The target is a protein containing an RNA polymerase sigma-70 region 4 domain.

Target sequence: MKNMSERIKKELALYKLREIEIDDMKLKVEELKIGEQLGAMNYEEKVQSSMSCKNNDYVMNEIETLEKKIRFNEIANKRIDNALKRLDIDEAEIVKRVFIEKKSITRAAQELFKSRKSIKNSIDRAFQKLKLA

The binder is a 66-residue miniprotein with two helices.

Starting design: SLESLMKPDDREDFRFFSEDFREAIRNAPSPSQRRIYRREYRRFLAQMLEDALAAADDDDDDDDDD

A model of the two together, with the target as the first chain:
């Protein structure tokens, strides 16, 4: 609780990693579903099935696990999205650049045509608002 | 070193994000996720070097007033 600013920074820092993980897990789910469909098509032959049944249970459990992880990460990032709506537009843009995109304060100042001091002041105001949530 | 090229508050953020990346790599739940985290860490380091070199070329006279 004493390091609320560090907790907020940590959640923002994870945002991009969560996006990448979500995309990767969605691709894995699609690959597993396609493999299951291709197996089902070949099953029309009279050949049989006990190994296929065990494989289906394993695959469906993996899909379910991945879908739960996807949803958990999406909820975590949505909480961040909602928290950022509490900021002024300029504050949100600065927080996104510095803490989500992890650009230096110097780079953010250059990109937004502001002084480094203005950027730091906006960050302080933003974090005060985020702590009150 | 890379940190010597940075202004103090950029250095503080760099240390924070670097430790966060190292923690994510250390605690990665699978080899494939560890590879993703290492790739993102390398990209972050490359970005910070680029930013530090650009800042060193453009503004060495005073780092508190801009």
């Amino acid at each position: 609780m004493k390091n609320m600013s560090e907790r907020i920074k940590k959640e923002l820092a994870l945002y991009k990693l969560r996006e990448i993980e979500i995309d990767d897990m969605k691709l894995k789910v699609e690959e597993l579903k396609i493999g299951e469909q291709l197996g089902a098509m070949n099953y029309e032959e009279k050949v049989q099935s006990s190994m296929s049944c065990k494989n289906n249970d394993y695959v469906m459990n993996e899909i379910e696990t991945l879908e739960k992880k996807i949803r958990f990460n999406e909820i975590a990032n949505k909480r961040i999205d909602n928290a950022l709506k509490r900021l002024d537009i300029d504050e949100a843009e600065i927080v996104k650049r510095v803490f989500i995109e992890k650009k230096s304060i110097t780079r953010a100042a250059q990109e937004l045509f502001k002084s480094r001091k203005s950027i730091k002041n906006s960050i302080d105001r933003a974090f005060q608002k985020l702590k009150l949530a | 070193s890379l940190e010597s090229l940075m202004k103090p508050d950029d250095r503080e953020d760099f240390r924070f994000f670097s430790e966060d990346f190292r923690e994510a790599i250390r605690n990665a739940p699978s080899p494939s996720q560890r590879r993703i985290y290492r790739r993102e860490y390398r990209r972050f380091l490359a970005q910070m070097l680029e930013d530090a070199l650009a800042a060193a070329d453009d503004d060495d006279d005073d780092d508190d007033d801009d």

The site is mostly helical, running along target residues Glu6 to Met25 and Val98 to Lys120, with a loop at Lys102 to Ser104. Every structure and outcome here is computed by prediction, with nothing measured in an assay. All swaps are in the binder, and each mutant is compared with the current lead, initially the starting design.

## Mutant 1

Swapping aspartate 10 to asparagine, aspartate 13 to glutamate and phenylalanine 21 to glutamate makes the modelled interaction much weaker. In the lead, these first-helix residues meet the target's Ser104 to Thr106 and Arg116 (position 10), Lys9 (position 13) and Lys102 (position 21). The mutant cannot be placed reliably, and no single swap can be blamed.

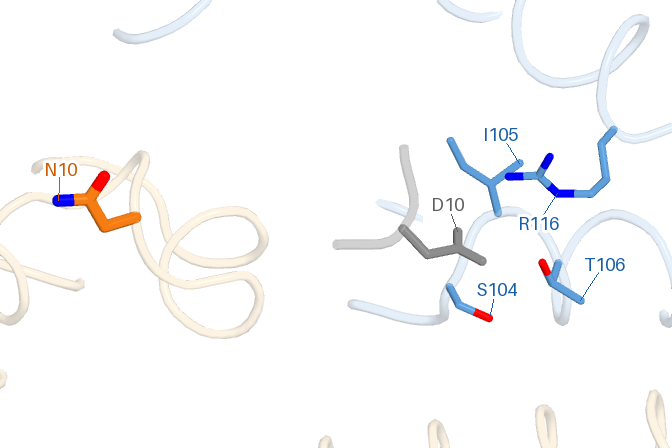
Aspartate 10 to asparagine, overlaid on the lead's pose near target Ser104, Ile105, Thr106 and Arg116, with the old side chain gray, the new orange and target residues blue. Dashes in these pictures mark polar contacts in a single prediction; only those that persist from model to model count as bonds in the text.

## Mutant 2

Glutamate 23 to aspartate with methionine 48 to glycine leaves predicted binding about level. The shorter acid loses a salt bridge to the target's Lys10, and glycine gives up second-helix packing against Lys103 and Ser104. Binder Asp51 and Ala55 pick up contacts with target Ser104 and Thr106, which may compensate.

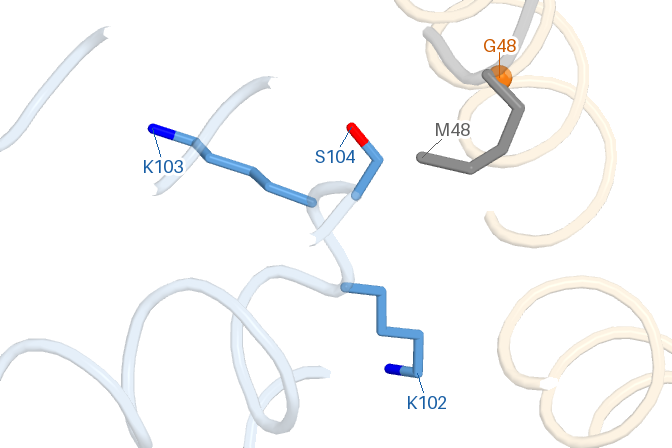
Methionine 48 to glycine, beside target Lys102, Lys103 and Ser104.

## Mutant 3

With lysine 7 to aspartate and aspartate 10 to alanine, the design is a far poorer predicted binder. Loop position 7 trades a like-charge approach to the target's Arg116 for a salt bridge. Ala10, however, keeps neither the hydrogen bonds to target Ile105 and Thr106 nor its own bridge to Arg116, and binder Asp9 also loses that arginine. These losses probably outweigh the new pair.

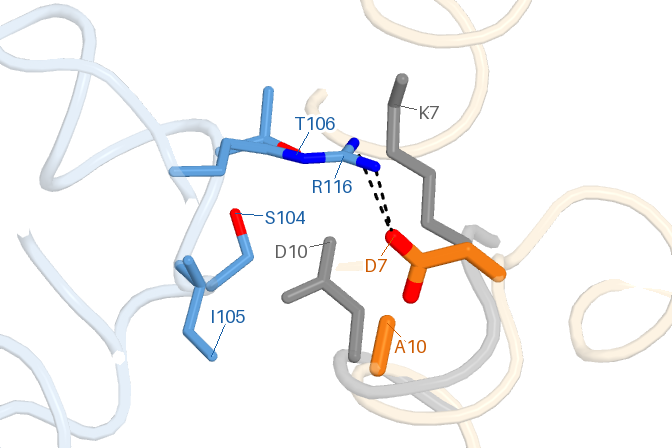
Lysine 7 to aspartate and aspartate 10 to alanine, with target Ser104, Ile105, Thr106 and Arg116.

## Mutant 4

The modelled interaction gets weaker on changing phenylalanine 16 to lysine and aspartate 66 to asparagine. Phe16 lies against the target's Glu6, Lys9 and Lys10. Lysine pairs with Glu6 but brings positive charge near Lys9, which loses its bridge to binder Asp13. This seems the likelier cause, since the terminal Asp66 only grazes the target.

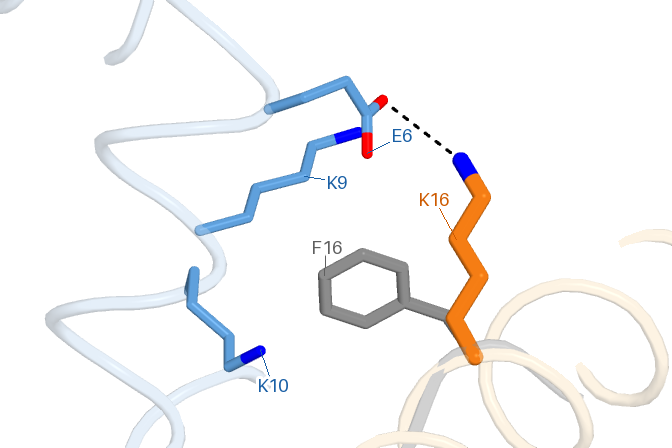
Phenylalanine 16 to lysine, with target Glu6, Lys9 and Lys10.

## Mutant 5

A mutant combining lysine 7 to phenylalanine, aspartate 9 to leucine and phenylalanine 44 to proline is predicted to bind far more weakly. No dependable binding arrangement emerges. Leucine cannot make Asp9's salt bridges to the target's Arg116 and Lys120, and proline may disrupt the second helix where Phe44 meets target Lys102. Their effects cannot be separated from that of Phe7.

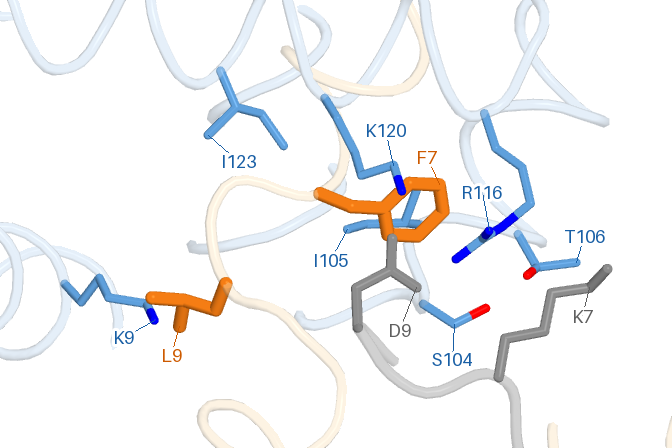
Lysine 7 to phenylalanine and aspartate 9 to leucine, overlaid on the lead's pose near target Ile105, Arg116 and Lys120.

## Mutant 6

Aspartate 13 to phenylalanine makes no appreciable difference to the modelled interaction. The salt bridge to the target's Lys9 gives way to hydrophobic contact with Val98, Phe99 and Ile105, apparently an even trade. The starting design remains the current lead.

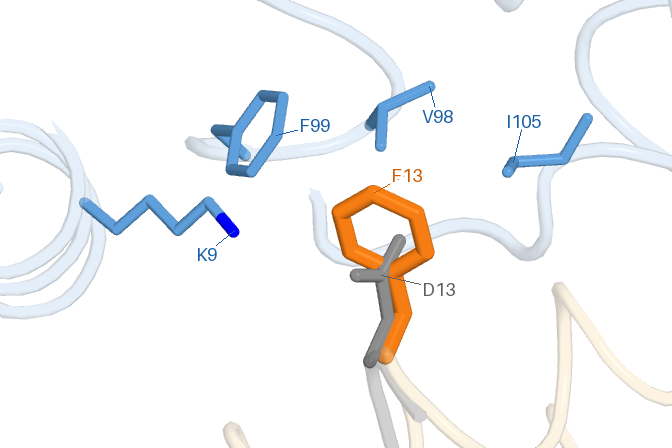
Aspartate 13 to phenylalanine, with target Lys9, Val98, Phe99 and Ile105.

## Mutant 7

Phenylalanine 21 to serine together with glutamine 33 to isoleucine gives a better predicted binder. On the second helix, Ile33 rests against the target's Asp24, whereas glutamine only brushed Glu21. Ser21 largely lets go of target Lys102, which now forms a salt bridge with binder Asp20. Binder Pro29 and Tyr37 also gain packing against target Glu21 and Ile20, respectively. Either swap could be responsible, and both enter the current lead.

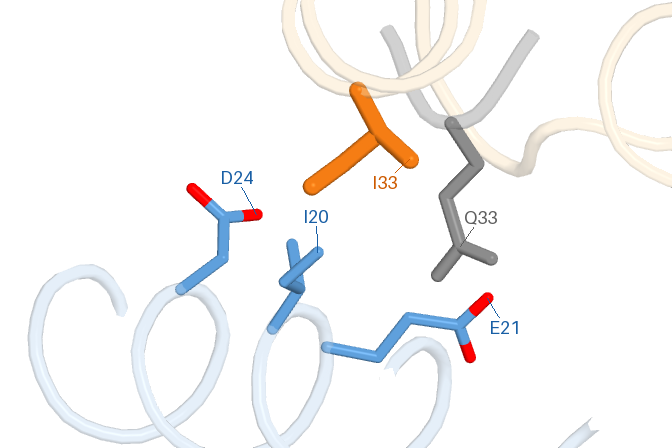
Glutamine 33 to isoleucine, with target Ile20, Glu21 and Asp24.

## Mutant 8

Changing phenylalanine 17 to histidine weakens the modelled interaction. Phe17, on the first helix, sits among the target's Ala13, Val98, Phe99 and Lys102. Histidine keeps the last two and hydrogen-bonds to the Val98 backbone, but loses Ala13. This largely nonpolar pocket seems to prefer the larger, more hydrophobic ring.

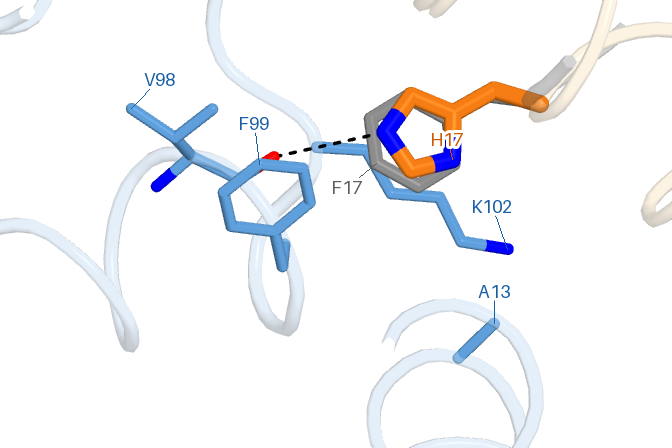
Phenylalanine 17 to histidine, with target Ala13, Val98, Phe99 and Lys102.

## Mutant 9

Aspartate 51 to asparagine is predicted to bind much more weakly. The amide still touches the target's Arg107, but the salt bridge is gone, along with a hydrogen bond to Ser104. Since the two side chains are nearly the same size, the charge at this second-helix position is probably what matters.

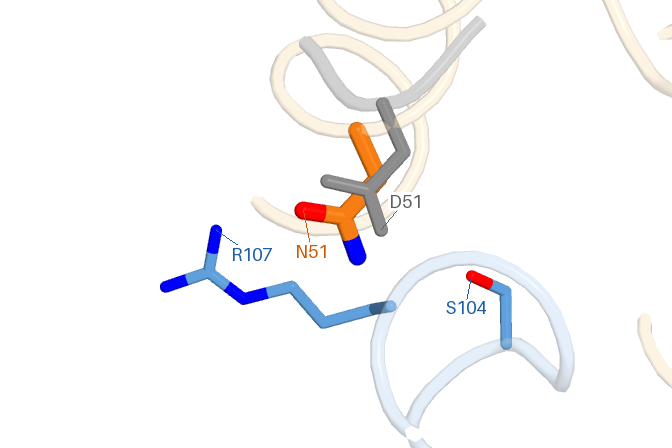
Aspartate 51 to asparagine, with target Ser104 and Arg107.

## Mutant 10

Swapping aspartate 10 to threonine yields a poorer predicted binder. Aspartate hydrogen-bonds to the target's Ile105 backbone and to Thr106, while threonine only skims this region. New salt bridges from binder Glu50 and Asp63 to target Arg107 and Arg116 do not make up the difference. A carboxylate appears to suit this spot, consistent with the asparagine and alanine mutants.

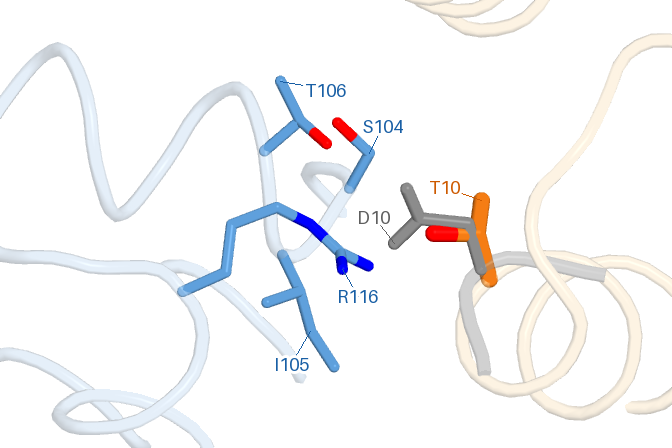
Aspartate 10 to threonine, with target Ser104, Ile105, Thr106 and Arg116.

## Mutant 11

With aspartate 13 to isoleucine and phenylalanine 44 to glutamine, the modelled interaction gets weaker. Ile13 gives up the bridge to the target's Lys9 and reaches only Ile105, less of the hydrophobic patch than phenylalanine covered. Gln44 retains little contact with target Lys102, and binder Met48 loses Lys103. Either swap could account for the decline.

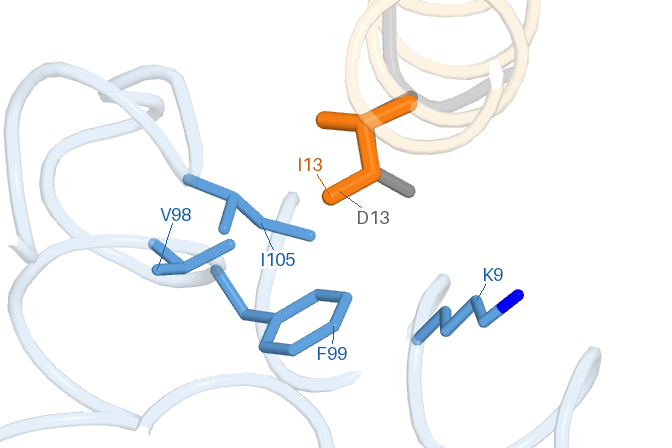
Aspartate 13 to isoleucine, with target Lys9, Val98, Phe99 and Ile105.

## Mutant 12

Phenylalanine 16 to glutamate plus tyrosine 37 to isoleucine sharply weakens predicted binding. The mutant's position on the target is too uncertain to read contacts from. It lacks two rings, one that lay against target Lys9 and Lys10, and one that covered Leu17, Ile20 and Glu21. Lost aromatic packing is a plausible cause.

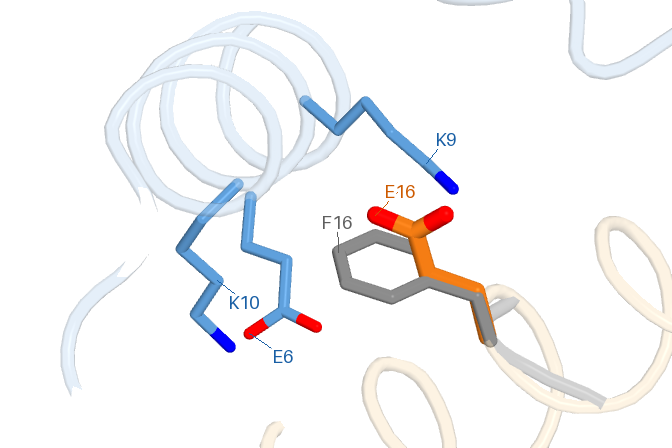
Phenylalanine 16 to glutamate, overlaid on the lead's pose near target Glu6, Lys9 and Lys10.

## Mutant 13

Three swaps, tyrosine 37 to phenylalanine, phenylalanine 44 to leucine and aspartate 51 to asparagine, produce a much poorer predicted binder. Phe37 keeps its packing but drops the hydrogen bond to the target's Glu21, and Leu44 hardly reaches Lys102. Asn51 again forfeits the bridge to target Arg107. That swap caused a large decline alone, making it the main suspect.

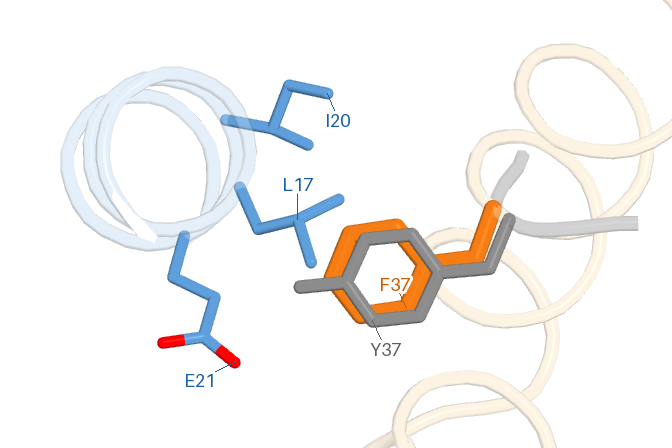
Tyrosine 37 to phenylalanine, with target Leu17, Ile20 and Glu21.

## Mutant 14

The design with aspartate 20 to valine, serine 21 to isoleucine and tyrosine 37 to phenylalanine is predicted to bind more tightly. Val20 exchanges salt bridges to the target's Lys10 and Lys102 for nonpolar contact with Ala13 and Leu14, and Ile21 restores packing against Lys102. Phe37 still covers target Leu17, Ile20 and Glu21, so the tyrosine hydroxyl looks dispensable. Added hydrophobic contact may explain the gain, though no swap is isolated. All three pass into the current lead.

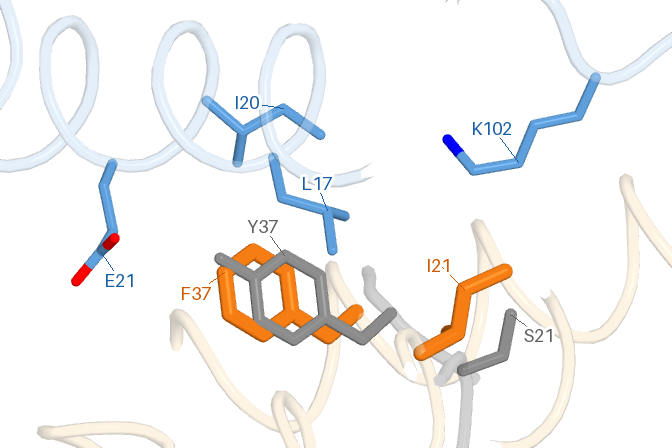
Serine 21 to isoleucine and tyrosine 37 to phenylalanine, with target Leu17, Ile20, Glu21 and Lys102.

## Mutant 15

Isoleucine 36 to leucine strengthens the modelled interaction. Leucine holds on to the target's Ile20 and also reaches Asp24, while binder Glu40 gains contact with target Lys16. Branching farther from the backbone probably fits this surface better, and leucine also favors helices. This mutant becomes the current lead.

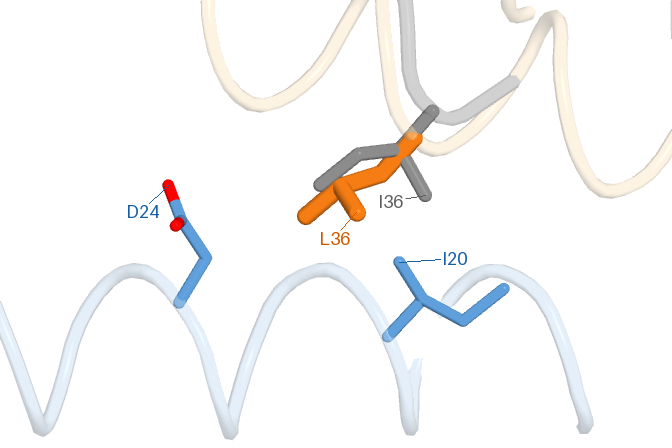
Isoleucine 36 to leucine, with target Ile20 and Asp24.

## Mutant 16

Predicted binding is essentially unchanged by proline 29 to serine. Both residues, in the loop between the binder's helices, make only glancing contact with the target's Glu21 and Lys69, so little seems to be at stake. The lead keeps proline.

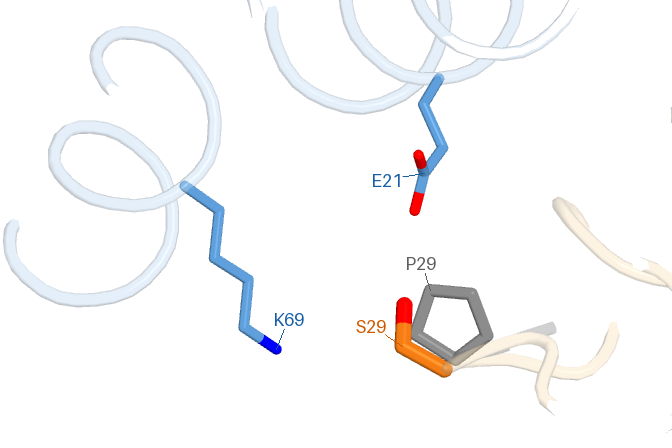
Proline 29 to serine, with target Glu21 and Lys69.

## What this target wants

The best design is mutant 15, a far better predicted binder than the start, with a confidently modelled interface. It carries Val20, Ile21, Ile33, Leu36 and Phe37.

Final sequence: SLESLMKPDDREDFRFFSEVIREAIRNAPSPSIRRLFRREYRRFLAQMLEDALAAADDDDDDDDDD

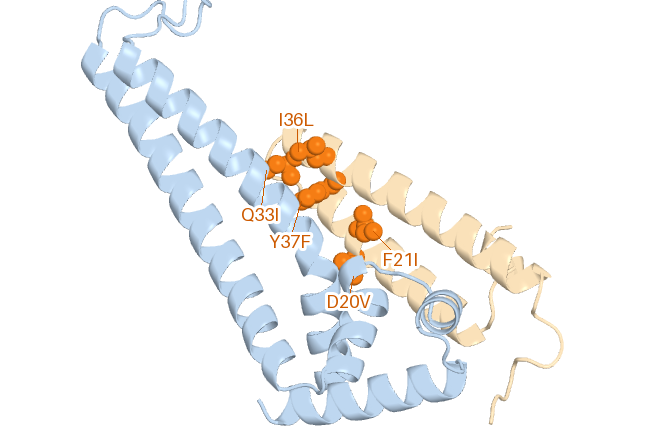
The final complex, with the target pale blue, the binder pale orange and the side chains that differ from the start as orange spheres.

The predictions favor acids facing the target's Ser104 to Lys120 stretch. Binder Asp51 pairs with Arg107, and Asp10 meets Ile105, Thr106 and Arg116, with single swaps supporting both. Binder Asp9 bridges to Arg116 and Lys120, though it is never tested alone.

Elsewhere they favor hydrophobic side chains: Phe17 in the pocket by target Ala13 and Phe99, and Leu36 against target Ile20 and Asp24. Combined swaps also support binder Val20, Ile21 and Ile33, and rings at positions 16, 37 and 44. Position 13 tolerates aspartate or phenylalanine, and position 29 proline or serine.

The predictions argue against neutralizing binder Asp10 or Asp51, putting histidine at 17 and, less certainly, placing a charge at 16. An extra salt bridge or hydrogen bond is no guarantee of tighter predicted binding when it costs existing packing or one of those acidic anchors.